Substitutions in a nanobody against a BON domain protein

The starting design is a 113-residue nanobody modelled against a BON domain-containing protein from a Bryobacteraceae bacterium.

Target sequence: MRSLTVLLLGAALSTGVAAQSSDDGRITDEVRRRLAGDPDVKCGACEVDTVNGIVTIRGTVDKEKFRAKAEKLAKKVKGVKGITNELKVKNPL

Starting nanobody: QVQLQESGGGLVQPGGSLRLSCAASGTLSIKFDLGWYRQAPGKERELVASIYPTGRTSYAESVEGRFTISRDNVKNTLYLQMNSLKPEDTAMYYCRDSETDSWGQGTQVTVSS

Modelled complex:
Amino acid sequence: MRSLTVLLLGAALSTGVAAQSSDDGRITDEVRRRLAGDPDVKCGACEVDTVNGIVTIRGTVDKEKFRAKAEKLAKKVKGVKGITNELKVKNPL
Amino acid sequence: QVQLQESGGGLVQPGGSLRLSCAASGTLSIKFDLGWYRQAPGKERELVASIYPTGRTSYAESVEGRFTISRDNVKNTLYLQMNSLKPEDTAMYYCRDSETDSWGQGTQVTVSS
Repeated sequence: MRSLTVLLLGAALSTGVAAQSSDDGRITDEVRRRLAGDPDVKCGACEVDTVNGIVTIRGTVDKEKFRAKAEKLAKKVKGVKGITNELKVKNPL
Repeated sequence: QVQLQESGGGLVQPGGSLRLSCAASGTLSIKFDLGWYRQAPGKERELVASIYPTGRTSYAESVEGRFTISRDNVKNTLYLQMNSLKPEDTAMYYCRDSETDSWGQGTQVTVSS
């Protein structure tokens, strides 16, 4: 005898995922805007992901101080709980 | 708030090894990066190694394959194992907790014959 315990409905809802993605999506969009709009960081092509408030940033910047600036810009976004800063410095000459 | 103190630096010959430690007065971040940086005279401070909240690590190209970052959550300590040391590794080494933007005072590593 098996109980069908589970009615995953994903259908219409989209939808337990939607709750997670609504705040994470706003955070991602805001981080992307701040990084792309900053004249030093210039990270329009940088990748930004957010999962449960933890932001991951990937890409390349020209200097370590711009990598650090990107982190500071992301920290200012409401809802950010953590950051994984995977930006690389392109040319350490 | 969180205070960091590096140790384990010193004078070593090329090809030698050192292990740096970074002791923290408070809990090291689990949601932000921990990292080791270095600064040689006349140069900008550069990121050497990172350990991410996921446990994944990343290294500067100049040290990849030779240095290993790790953390011990019980001892609340960050480590940098440095092997196959070269004269260009000579620098003051700093640990950083990105959550609080906390830095230690640094420990000097000198690689010289």

All structures and binding outcomes here are computed rather than measured. Residues are numbered sequentially along each chain, not by an antibody scheme.

The nanobody's CDR1 loop lies along a target strand, where its K31 and D33 hydrogen-bond to the backbone of the target's I83 and N85. Between them, F32 rests against the target's K75, K81, G82 and I83. CDR2 covers the target's T84 and E86, while CDR3 and the framework meet a helical stretch bearing E64, R67, E71 and K75.

The first candidate combines F32S and D33K, and its predicted affinity comes out far behind that of the starting design. Serine removes the ring that lay against the target, and lysine replaces the carboxylate bonded to the target's N85 backbone. No reliable complex emerges, and either change could be responsible.

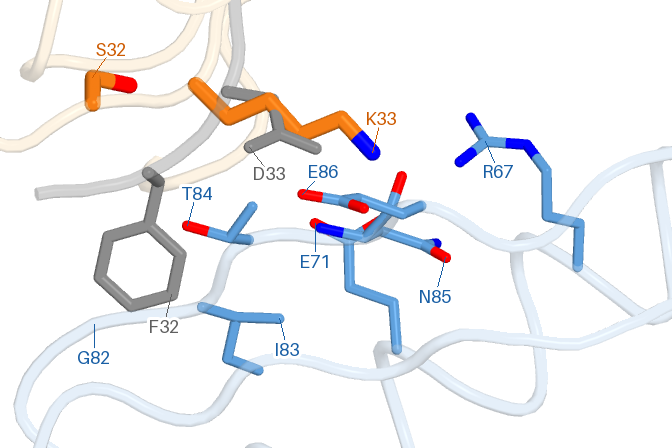
F32S and D33K laid onto the earlier pose near target E71, I83 and N85, with old side chains gray, new ones orange and target residues blue. These views use one predicted model apiece and draw its polar contacts as dashes; the text follows the consensus of the predictions, so the two can differ.

Relative to the starting design, F32T with D101E is expected to bind far worse. The binder's D101 only grazed the target's K72, so the lost ring is the likelier cause, though the pair cannot establish this.

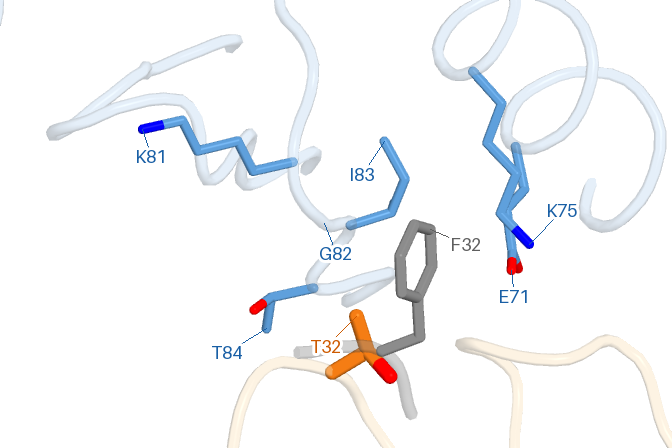
F32T beside target K75, K81, G82 and I83.

Introducing F32I alone sharply decreases predicted affinity and leaves the binding position uncertain. Isoleucine is still hydrophobic, which suggests that this patch also needs the reach and flat face of phenylalanine.

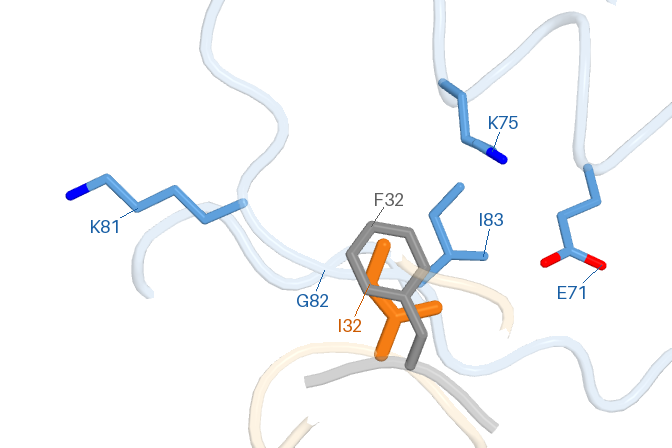
F32I beside target K75, G82 and I83.

The computed affinity of the R56Y candidate falls far behind that of the best design so far. Arginine in CDR2 formed a salt bridge with the target's E86. Neutral tyrosine cannot supply that charge, which may be why no dependable pose remains.

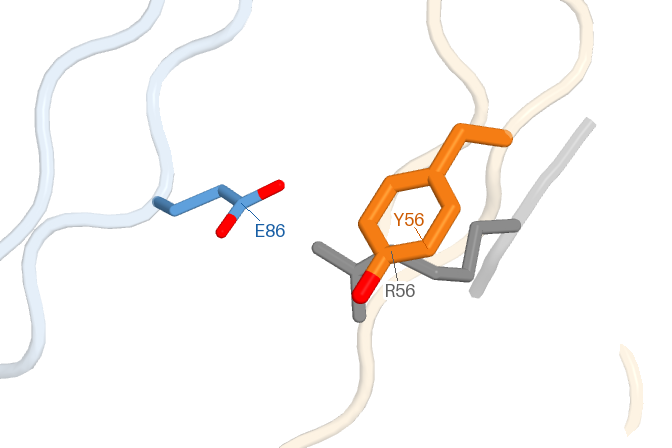
R56Y and target E86.

Pairing F32I with Y52R is predicted to give much weaker binding, with no settled arrangement. The binder's Y52 lay against the target's T84 and E86, but F32I is already damaging alone, so the arginine's effect is unknown.

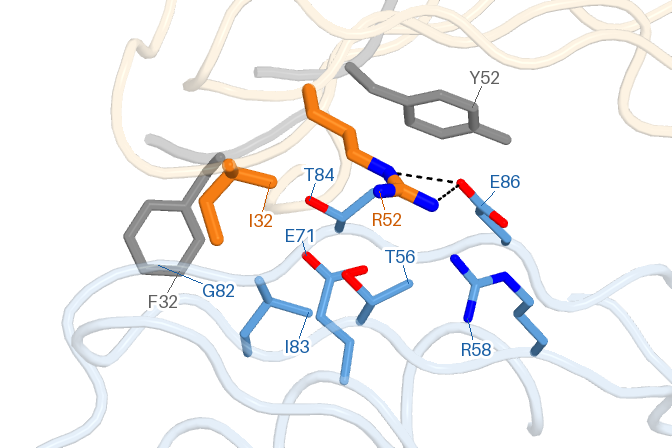
F32I and Y52R with target I83, T84 and E86.

Introducing S98Y into CDR3 greatly decreases modelled affinity. Serine hydrogen-bonded to the target's E71 through its side chain and to K75 through its backbone. The candidate cannot be placed reliably, perhaps because tyrosine is too bulky to sit so near the helix.

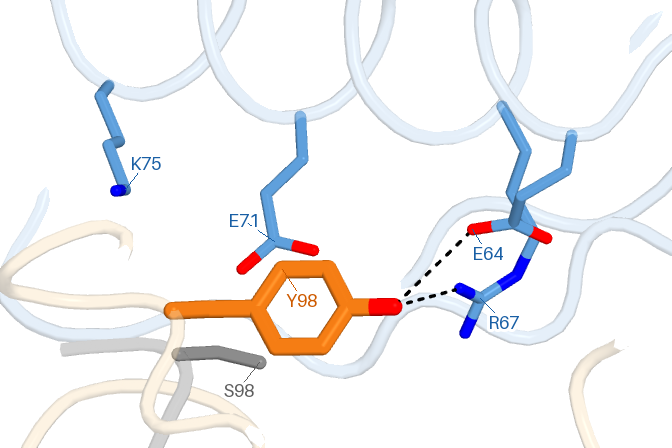
S98Y near target E71 and K75.

The predicted affinity of the D33R candidate comes out far behind, without a credible pose. Aspartate touched the target's T84 and bonded to the N85 backbone. Its side chain accepts hydrogen bonds whereas arginine's donates them, so that link is probably lost.

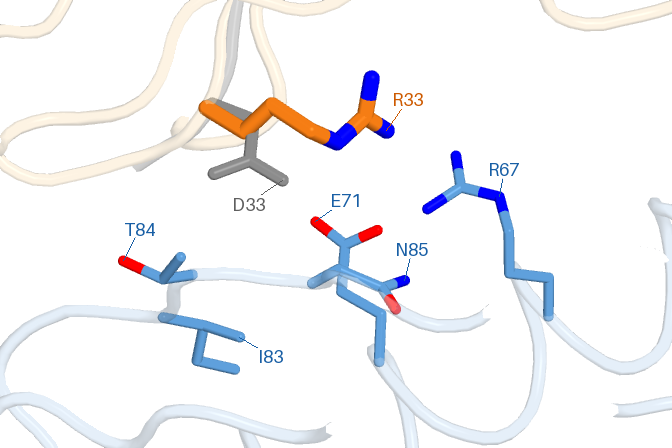
D33R laid onto the earlier pose near target E71, T84 and N85.

Relative to the best design so far, F32W with S98L is expected to bind far worse. Both enlarge side chains already in contact, one by the target's G82 and the other by its E71. Crowding is plausible, but there is no trustworthy structure to locate it.

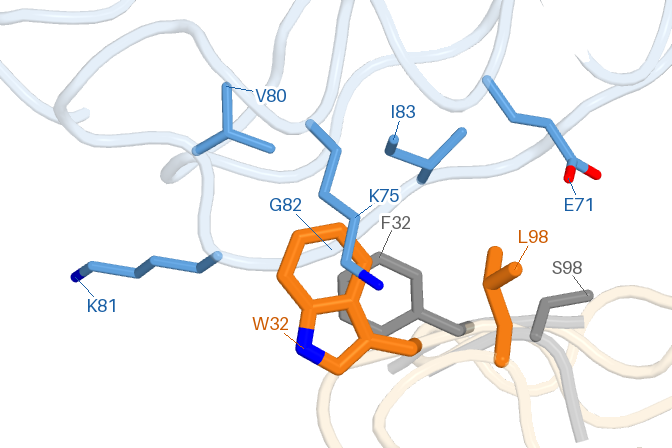
F32W and S98L with target E71, K75 and G82.

Introducing F32L sharply lowers predicted affinity, and the complex again becomes uncertain. Leucine branches farther from the backbone than isoleucine does, so their shared problem seems to be the missing ring against the target's K75 and K81 to I83.

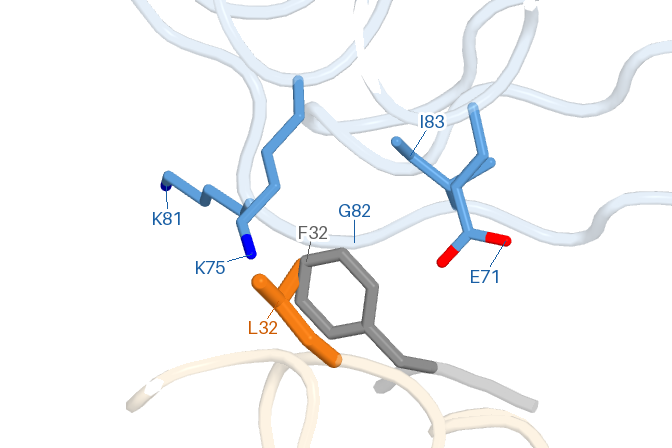
F32L beside target K75, K81 and I83.

The computed affinity of the F32Y candidate comes out behind, though by less than for the other substitutions here. Tyrosine keeps the same target neighbours, supporting a preference for a six-membered ring. A distant salt bridge from the binder's E44 to the target's K63 disappears, but the local contacts do not explain the hydroxyl's cost.

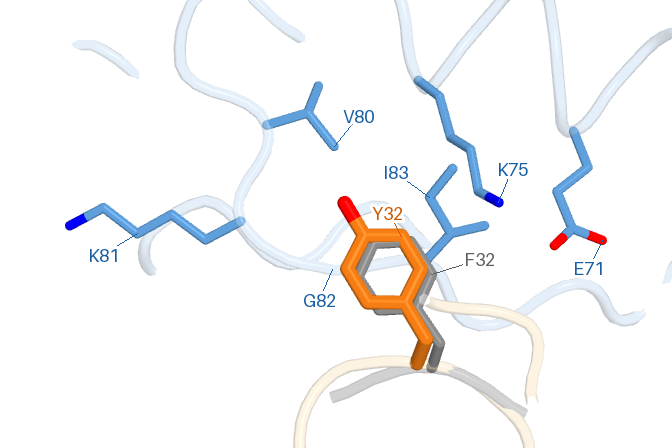
F32Y among target K75, K81, G82 and I83.

Relative to the best design so far, D33L is predicted to bind much more weakly, with no clear pose. Leucine resembles aspartate in shape but cannot hydrogen-bond through its side chain to the target's N85, so shape alone appears insufficient.

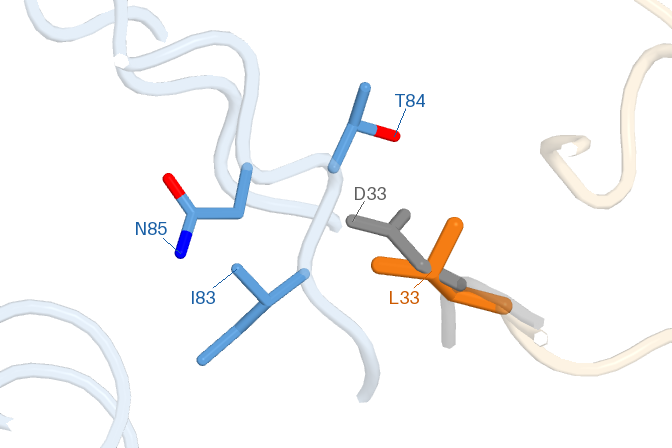
D33L laid onto the earlier pose beside target T84 and N85.

Introducing F32D with S98N greatly decreases predicted affinity and leaves no reliable complex. Aspartate would put a charge where the ring packed, which could be enough to explain the loss. The effect of asparagine near the target's E71 cannot be separated from it.

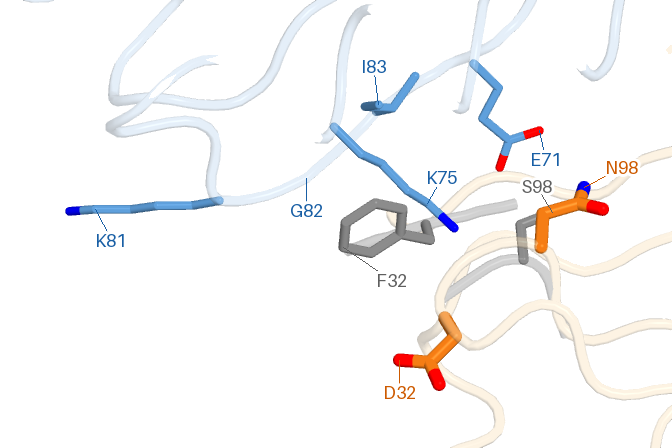
F32D and S98N laid onto the earlier pose near target E71, K75 and I83.

The modelled affinity of the candidate carrying D33Y and S58K comes out far behind, and its placement is uncertain. Tyrosine removes the carboxylate at the target's N85, while lysine may repel the target's K88, to which serine was hydrogen-bonded.

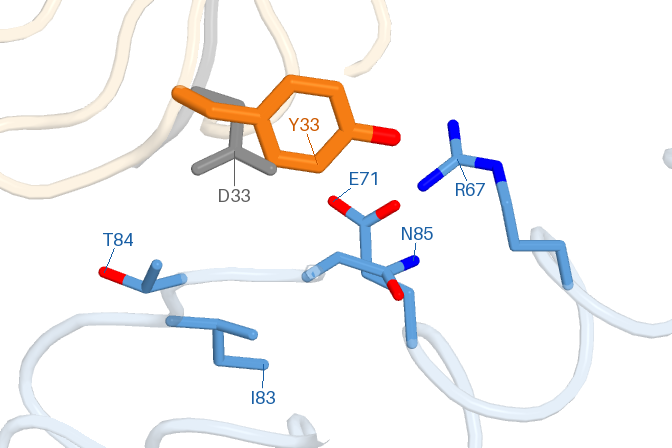
D33Y laid onto the earlier pose near target T84 and N85.

Relative to the best design so far, still the starting sequence, K31H with S58A is predicted to bind better. Histidine keeps the backbone bond to the target's I83 and lies against I54 instead of K81. Trading a lysine-to-lysine contact for a hydrophobic neighbour may help, although neither substitution is tested alone. Alanine gives up the bond to the target's K88. Elsewhere, the binder's R96 is no longer close to the like-charged target K75, but its R56 approaches the target's R58 and its E44 salt bridge is lost. Both substitutions are carried forward.

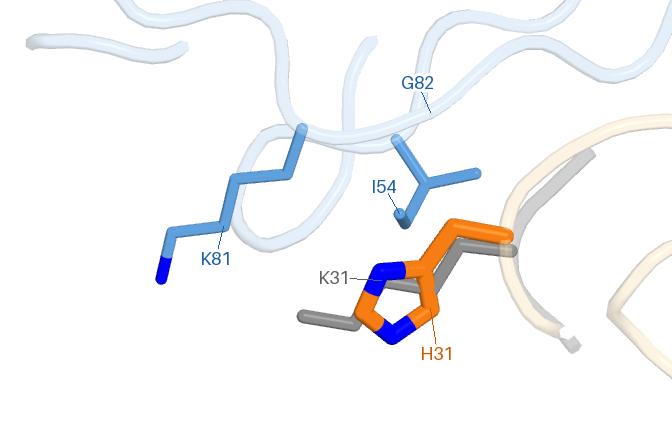
K31H with target I54, K81 and G82.

Introducing E99F into this new design greatly decreases predicted affinity. The CDR3 glutamate bonded through its backbone to the target's K75, which phenylalanine only brushes. The binder's Y37 also loses its contacts with the target's E64, suggesting a disturbance along the helix.

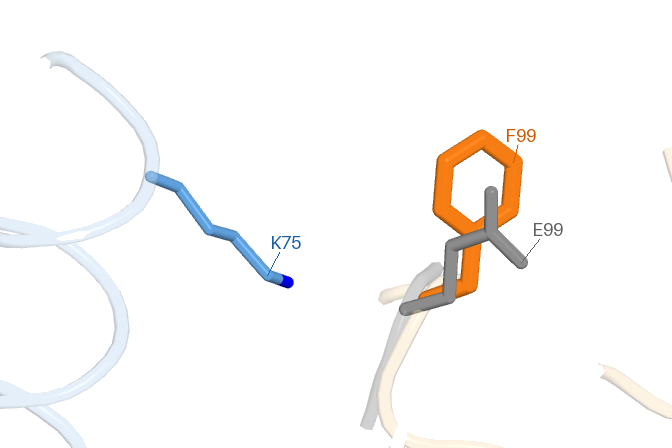
E99F and target K75.

The computed affinity of the candidate with P53N and S98P falls far behind the best design so far, with no dependable pose. The binder's P53 rested on the target's T84, and S98 made a backbone bond to its K75. Removing one proline and adding another could distort either loop.

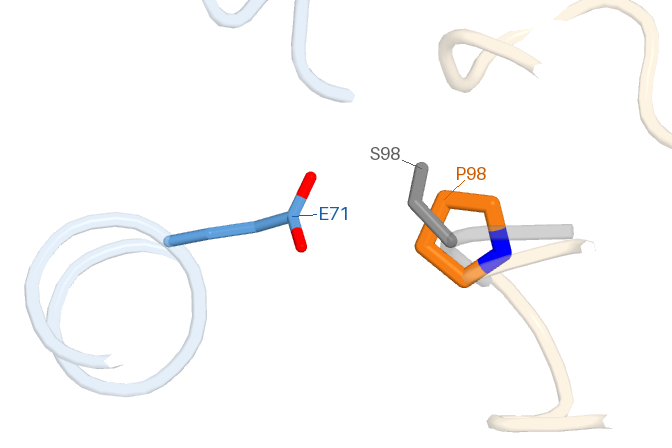
S98P near target E71.

Relative to the best design so far, S98A is expected to bind better. Serine has by now lost its bond to the target's E71, and alanine preserves the backbone bond to K75, so shedding an unpaired hydroxyl may be favorable. The binder's R56 also ceases to sit near the target's R58, while D33 loses its packing on the target's T84. S98A is kept.

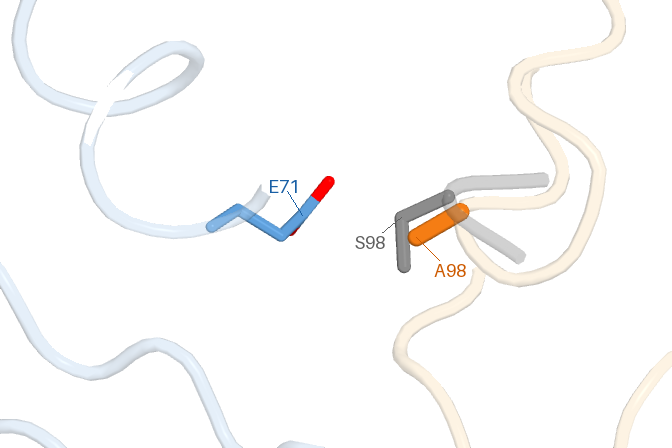
S98A near target E71.

Introducing H31N with T54N increases predicted affinity. The binder's N31 retains the contact with the target's I54 and the backbone bond to I83, while binder position 54 makes no lasting contact before or after. Neighbouring P53 gains packing against the target's I83, perhaps through a small loop adjustment, but neither substitution can be credited alone. Both are kept.

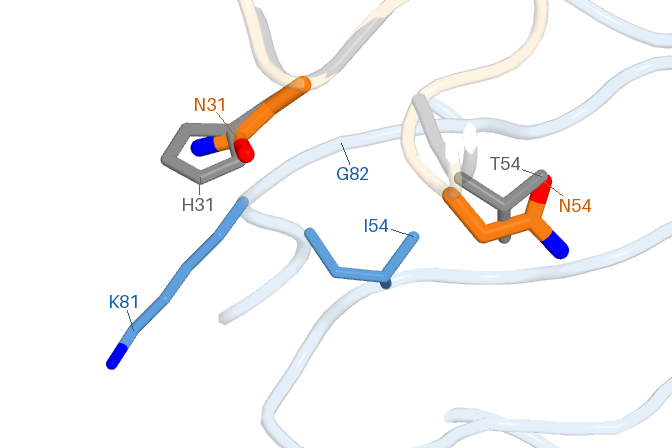
H31N and T54N with target I54, K81 and G82.

The best design overall carries K31N, T54N, S58A and S98A. Its interface is modelled with confidence, and it is predicted to bind far better than the start.

Final nanobody: QVQLQESGGGLVQPGGSLRLSCAASGTLSINFDLGWYRQAPGKERELVASIYPNGRTAYAESVEGRFTISRDNVKNTLYLQMNSLKPEDTAMYYCRDAETDSWGQGTQVTVSS

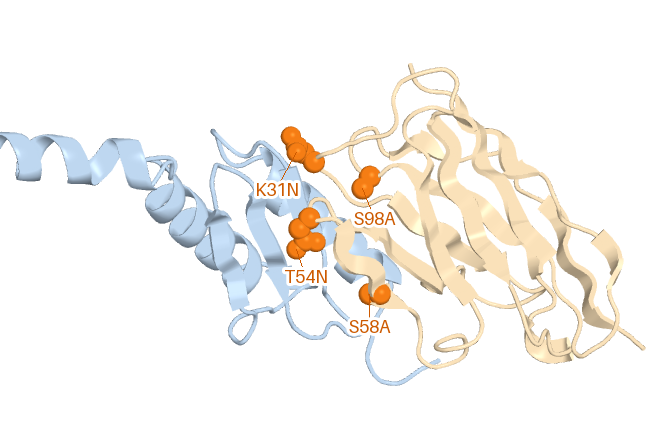
The final complex, with the target pale blue, the binder pale orange and side chains that differ from the start as orange spheres.

The predictions favor a binder that holds the target's strand through backbone bonds and close packing. On the binder, this means phenylalanine at 32, aspartate at 33, and a residue at 31, such as asparagine, that bonds to the target's I83 while touching I54. In CDR2 they favor keeping Y52 and P53 over the target's T84, with R56 paired to its E86. Against the helix, they favor a small alanine at 98 and glutamate at 99, both bonded through the backbone to the target's K75, alongside the binder's unvaried Y37 and R96.

The changes to avoid, by these predictions, are replacing the ring at 32, removing the charges at 33 or 56, and putting large aromatic side chains at 98 or 99. The computed gains come from modest substitutions around those anchors.